Editing a minibinder against a Bradyrhizobium PepSY domain-containing protein

The target is a PepSY domain-containing protein from Bradyrhizobium: MRRALLMTSALLLATPASAEILSWDGVGPVRLGMNVKAAEQALKTKLLPRQLPFEDDQCYVTWRADGQDPGLGYVIEHGKVTVIQVYSSDGKAPHVADTHGLEIGAAEGAIEGAYGQVTKSLGFYDRGGNDVADTNAEHDPKDAKSDYSPEYQLEVESPDHKRSILFTAQAGKVIRLSTGLRPTVLEPEPCQ

The starting binder is: MRYLVTLVIEKDGKQYVKEVEVESDSMPSEVKLKLVKKYGEVVYALIEKLPKGSTFTLVKKLN

A model of the two together, with the target as the first chain:
């Protein structure tokens, strides 16, 4: 009697990938404060060298070199991960949610329900709009039909105030998340 | 989001200014990365949010 059927498990039904968890400590396997080598080991891939020529080696944003998850940006300051940015790249969001299941597309109101203490403010590019031409939409009927939608930043500080989770919301929905060291995590254009 | 990105491009020892409108939900760093890849030799990039309609508020800010 021959058991020729040792090909047991070509069952490659991939389980659905779970969302990686964003917290004050990092995103998935990458922890804030890791040096580049440690982050690469955790990701099991290289990070790109500095890509933007107007940044420098002591402060730059980088990405996975394998091209996966282009919507995950890693801010490197003095050789360490200080901020991880999560956003839609070409209409595709990374599989990332915070510890309360909040991800890109979540309702803005769910943030305050989850954390309690949230600091909401206008996004960097929308500040001071009341004094400049864009704020003239309130006084110019032509601008009243604009489809302008401001961004809001919703900041959740860690208990020791050294880190924050920053949600960016537009039209009542989360469009970006970041986690990182303060104040860098609050900057829309870190290393600039 | 609609952004105006002002690029300074260096070519043949000269610098050129190019203004590009970009619509993106990503982070400014990725917007800059894509533009650097597209235009090469980019030595500076400034991002500003565009208002809707015909008004461009940056000019007023630069008084």

Every structure and outcome here is a computed prediction, plausible but untested by experiment.

Problem: I'd be much obliged if you could tell me whether Pro51Arg, in the binder's third strand, improves predicted affinity for the target.

Solution: Yes, predicted affinity improves. Proline has no steady contact. Arginine forms a salt bridge with target Asp131, packs on Tyr148 and hydrogen-bonds to the backbone of Asp126. The pose shifts, and binder residues 49 and 51 make backbone hydrogen bonds with target Val132. The edit probably helps twice, bringing positive charge to an acidic patch and supplying the backbone NH that proline lacks. This design becomes the parent.

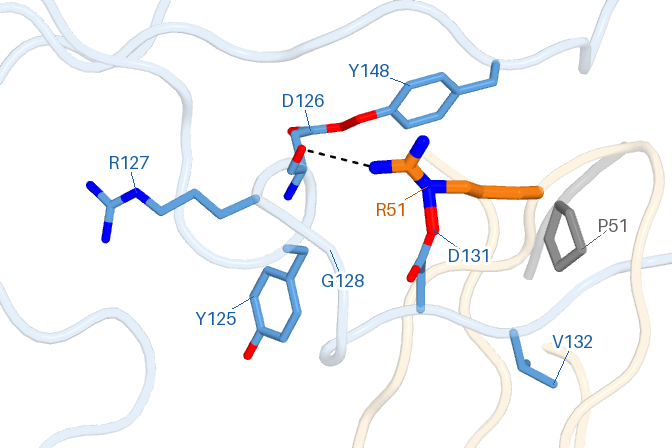
Pro51Arg near target Asp126, Asp131, Val132 and Tyr148, with the old side chain gray, the new one orange and target residues blue. Each close-up shows one of several predicted models, with close polar atoms joined by dashes; the description keeps to bonds found in a majority of the models.

Problem: What is the expected binding outcome of Pro28Ile/Ser29Gly, in the binder's first helix?

Solution: Probably diminished binding, so the parent stays. Isoleucine keeps proline's contacts with target Tyr125 and Glu189, but glycine only grazes the target, where serine packed on Val61 and Trp63. The pose shifts, and binder Leu33 leaves target Leu52. Lost packing and a more flexible helix may be the cost, though this step cannot separate the edits.

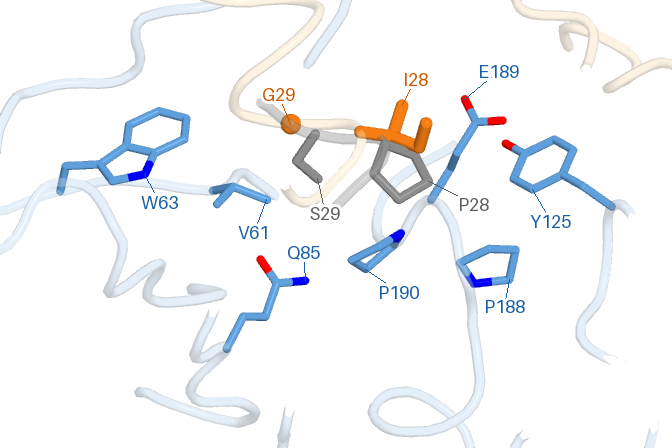
Pro28Ile/Ser29Gly among target Val61, Trp63, Tyr125 and Glu189.

Problem: Would Glu30Asp/Lys32Glu/Val36Lys/Arg51Ser, in the first helix and third strand, be considered affinity-maturing?

Solution: No, it severely erodes predicted affinity, and we discard it. The binder adopts a different pose, in which none of the edited residues holds a steady contact. Gone are Glu30's hydrogen bond to target Ser89, Val36's packing on target Leu52, Pro53 and Phe54, and the salt bridges from Lys32 and Arg51 to target Glu189 and Asp131. Reversing a paired charge and putting lysine on a nonpolar patch are both plausible causes.

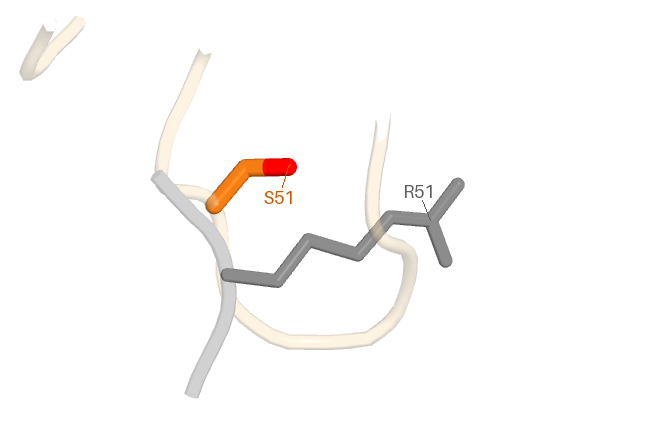
Arg51Ser, with the old binder laid onto the new pose and no target residue near enough to draw.

Problem: Could you tell me whether Glu48Arg/Lys52Gly, in the third strand and the following loop, improves predicted affinity?

Solution: Yes, predicted affinity improves. Glutamate packed on target Asn130, Asp131 and Val132, and arginine keeps Asn130 and Asp131. Glycine gives up lysine's packing on target Asp147 and merely brushes Asp134. These contacts do not explain the gain, although replacing a negative charge beside Asp131 may relieve repulsion. Both edits enter the parent.

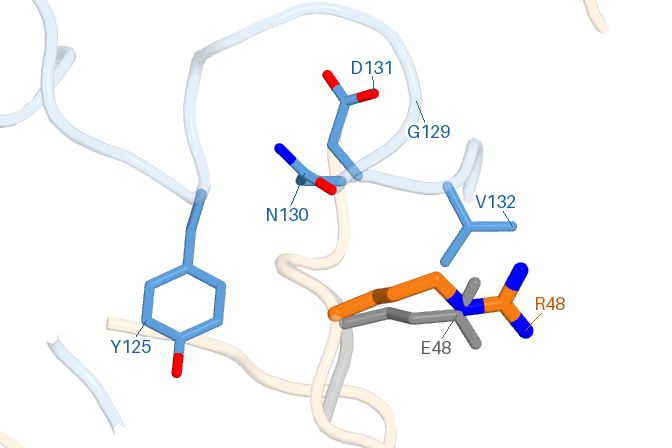
Glu48Arg beside target Asn130, Asp131 and Val132.

Problem: What is the expected binding outcome of Pro28Asn, at the start of the first helix?

Solution: Probably much weaker binding, and the parent stands. Proline rests on target Tyr125 and Glu189, whereas asparagine finds no steady partner. As the pose shifts, binder Tyr3 also loses target Tyr125, and new salt bridges to target Lys142 and Asp143 do not compensate. Since isoleucine retained the local contacts earlier, this site seems to favor a nonpolar side chain against the tyrosine ring.

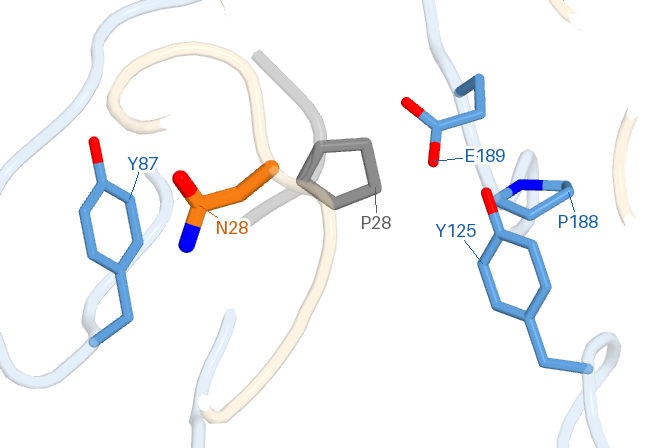
Pro28Asn near target Tyr125 and Glu189.

Problem: Would Val17Thr/Ser29Pro/Glu30Leu/Leu33Ala, in the second strand and first helix, count as affinity-maturing?

Solution: Yes, it matures predicted affinity, and all four edits join the parent. Position 17 has no steady contact before or after. Pro29 keeps serine's packing on target Val61 and Trp63. Leu30 trades glutamate's hydrogen bond to target Ser89 for nonpolar packing on Trp63 and Pro70, while keeping Tyr87. Ala33 retains Trp63 but releases Gln51 and Leu52. In the shifted pose, binder Asp25 and Ser26 lose their backbone hydrogen bonds to target Arg176, and Asp25 settles against the target's Ser88 to Asp90 loop. A better fit around Trp63 is a reasonable inference, but no single edit can take the credit.

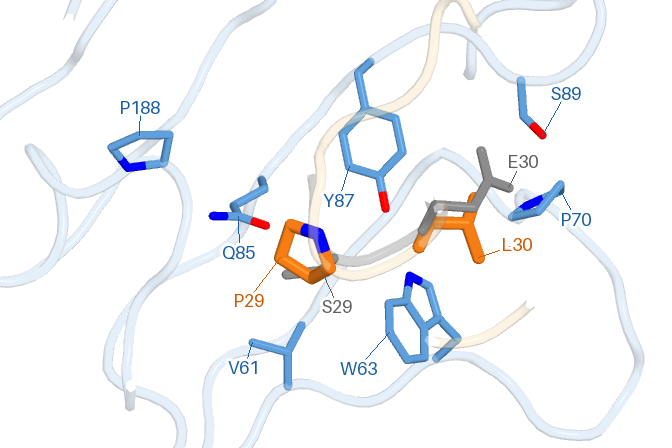
Ser29Pro/Glu30Leu among target Val61, Trp63, Pro70, Tyr87 and Ser89.

Problem: I'd be obliged if you could say whether Val42Phe, in the loop before the third strand, improves predicted affinity.

Solution: No, predicted affinity drops sharply, so we keep valine. It only skims target Pro53 and Phe54, while phenylalanine packs directly on Phe54. However, the pose shifts and binder Val36 loses target Leu52 and Phe54. The bulky ring appears to win its own contact by displacing more useful packing.

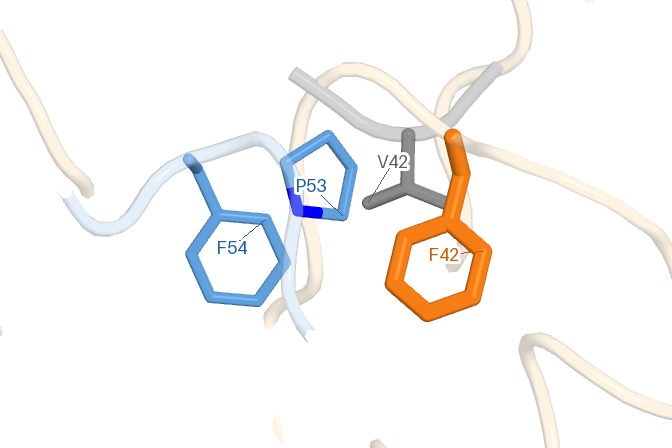
Val42Phe beside target Pro53 and Phe54.

Problem: What binding outcome do we expect from Arg51Pro, which restores the starting residue?

Solution: Probably diminished binding, and arginine stays. Proline still packs on target Tyr148, but loses the salt bridge to Asp131, the hydrogen bond to Tyr148 and the backbone pairing with Val132 and Asp134. Binder Met1 also slips off target Glu151. This agrees with the first step, now in a different background.

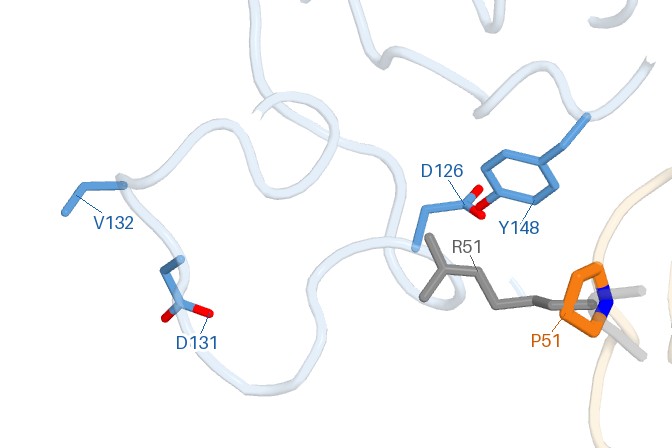
Arg51Pro near target Asp131, Val132 and Tyr148.

Problem: Would Pro28Val/Leu30Thr/Lys34Arg/Ile47Trp, in the first helix and third strand, be considered affinity-maturing?

Solution: No, predicted affinity erodes greatly, and the parent is retained. No reliable pose emerges, so we know only the old contacts. Pro28 packed on target Tyr125 and Glu189, Leu30 on Trp63, Pro70 and Tyr87, and Ile47 on Glu189, while Lys34 paired with Asp90. Threonine may cover the aromatic patch poorly, or tryptophan may be too large, but neither idea is tested alone.

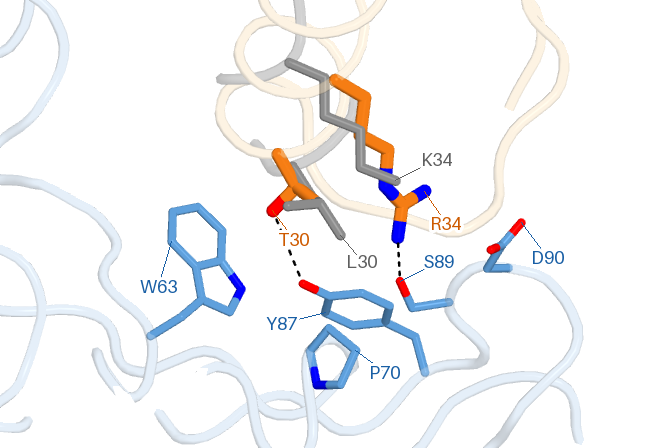
Leu30Thr/Lys34Arg with target Trp63, Pro70, Tyr87 and Asp90.

Problem: Could you tell me whether Arg2Gln/Lys32Gln/Val42Arg/Ser54Leu, spread along the binder, improves predicted affinity?

Solution: No, predicted affinity falls steeply, and we set it aside. Again the binder cannot be placed with confidence. In the parent, Arg2 and Lys32 form salt bridges with target Asp134 and Glu189, which neutral glutamine cannot reproduce. Val42 lightly touches target Pro53 and Phe54, and Ser54 grazes Ala144. The lost charge pairs are a likely cause, though the larger side chains may contribute.

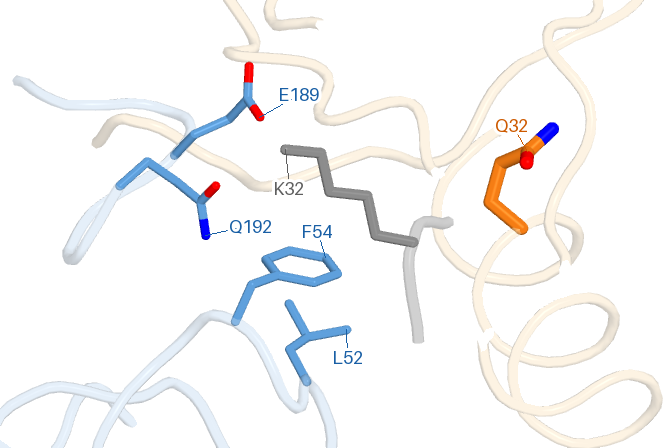
Lys32Gln, with the variant laid onto the earlier design's pose, near target Leu52, Phe54, Glu189 and Gln192.

Problem: What is the expected binding outcome of Asp25Ser/Tyr44Phe, in the loop before the first helix and in the third strand?

Solution: Probably greatly diminished binding, leaving the parent unchanged. Aspartate packs on target Ser88 and Ser89 and hydrogen-bonds to the backbone of Asp90 and Gly91. Serine reaches only Ser88, bonding to its backbone, while binder Ser26 loses its own bond there. Either ring at position 44 just brushes target Phe54. The contacts point toward position 25, where a carboxylate suits backbone NH groups, although that edit is not isolated.

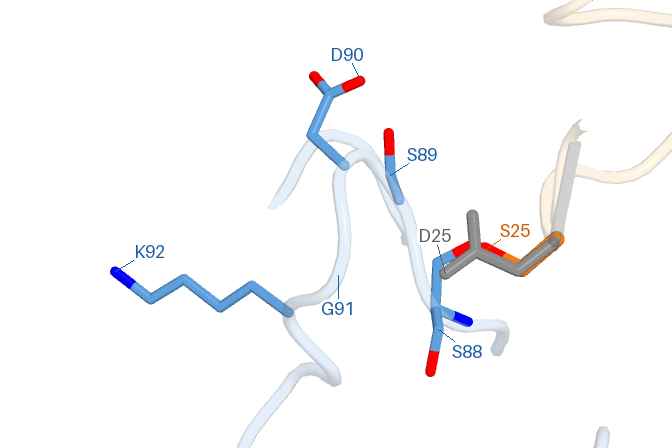
Asp25Ser beside target Ser88, Ser89, Asp90 and Gly91.

Problem: Would Val8Ile/Ala33Lys/Val43Ile/Lys49Glu, in the first helix and the first and third strands, count as affinity-maturing?

Solution: No, it erodes predicted affinity heavily, and none of it is kept. The binder takes a different pose, with Lys33 pairing with target Glu138 where alanine packed on Trp63. Glu49 loses all of lysine's contacts, including the salt bridge to target Asp126 and packing on Tyr125 and Tyr148. Position 8 remains without steady contact, and position 43 loses a faint touch on target Phe54. Repulsion from Asp126 and crowding at Trp63 could each disfavor the old pose.

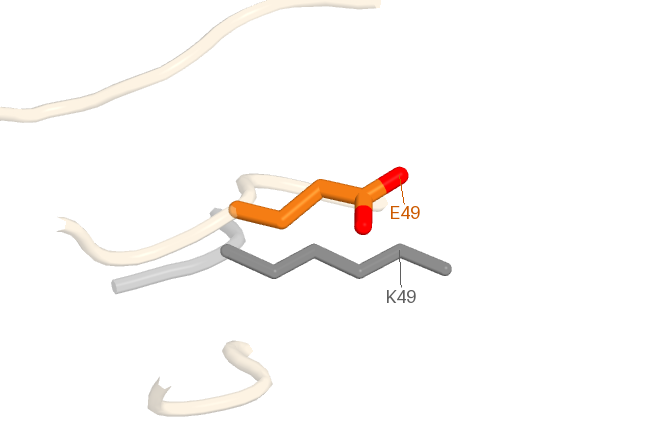
Lys49Glu, with the old binder laid onto the new pose and no target residue within drawing range.

Problem: I'd be much obliged if you could tell me whether Leu50Glu, in the third strand, improves predicted affinity.

Solution: No, predicted affinity drops, and leucine stays. It packs on target Val132 and Asp134, whereas glutamate leaves both and only grazes Tyr148. The pose shifts, and binder Met1 loses target Glu151. A carboxylate is presumably a poor neighbor for both a nonpolar valine and a negative aspartate.

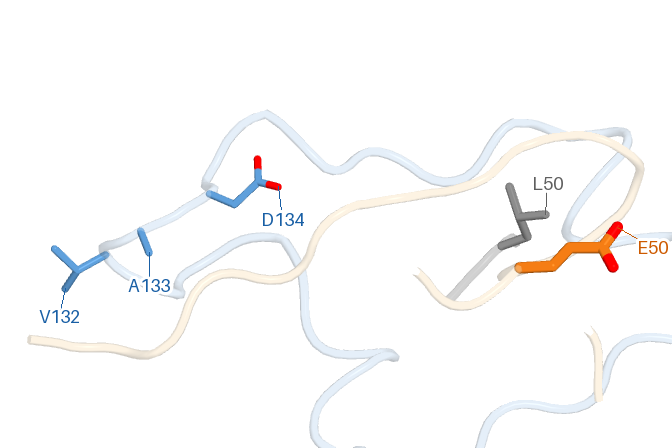
Leu50Glu beside target Val132, Ala133 and Asp134.

Problem: What is the expected binding outcome of Lys32Leu, in the first helix?

Solution: Probably far weaker binding, so we keep lysine. Leucine preserves the packing on target Leu52 and Phe54, but loses the salt bridge to Glu189 and the hydrogen bond to Gln192. In the shifted pose, binder Pro28 leaves target Tyr125 and binder Lys49 loses its salt bridge to target Asp126. This lone edit suggests that lysine's charged tip helps position the whole binder, consistent with the earlier glutamate and glutamine variants.

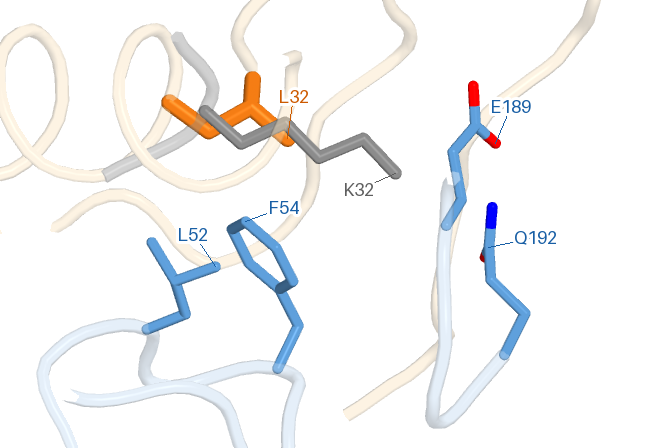
Lys32Leu among target Leu52, Phe54, Glu189 and Gln192.

Problem: Would Ala33Val/Val42Ile/Ile47Phe/Lys49Asn, running from the first helix to the third strand, be considered affinity-maturing?

Solution: No, predicted affinity erodes badly, and the parent remains. There is no trustworthy pose to inspect. The edits enlarge Ala33 against target Trp63, Val42 near Pro53 and Phe54, and Ile47 against Glu189, while removing the charge that paired Lys49 with Asp126. Crowding and the lost salt bridge may both matter.

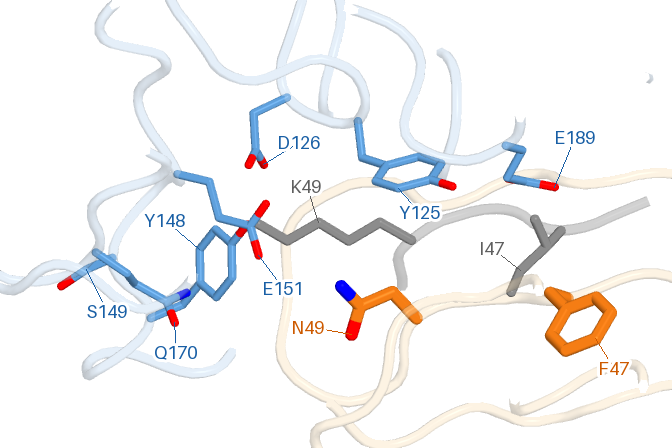
Ile47Phe/Lys49Asn with target Tyr125, Asp126, Tyr148 and Glu189.

The best design overall carries Val17Thr/Ser29Pro/Glu30Leu/Leu33Ala/Glu48Arg/Pro51Arg/Lys52Gly. It has a confidently modelled interface and is predicted to bind far better than the start.

Its sequence is: MRYLVTLVIEKDGKQYTKEVEVESDSMPPLVKAKLVKKYGEVVYALIRKLRGGSTFTLVKKLN

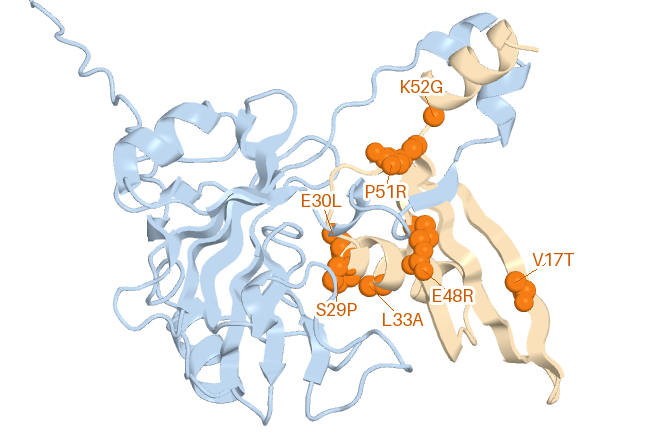
The final complex, with the target pale blue, the binder pale orange and side chains that differ from the start as orange spheres.

What, then, does this target want? The predictions favor positive side chains facing its acidic residues, above all binder Lys32 at target Glu189 and Arg51 at Asp131. Binder Lys49 at target Asp126, Arg2 at Asp134 and Lys34 at Asp90 fit the pattern, though none is tested alone. They also favor a third strand that pairs its backbone with target Val132, with nonpolar Leu50 packing alongside.

On the binder's first helix, the predictions favor compact nonpolar residues: Pro28 against target Tyr125, Pro29, Leu30 and Ala33 around Trp63, and Val36 on Leu52, Pro53 and Phe54. Just before that helix, Asp25 appears well suited to the backbone of target Asp90 and Gly91. They disfavor removing the charge at binder position 32, a polar residue at 28, aromatic bulk at 42, an acid at 50 and proline at 51.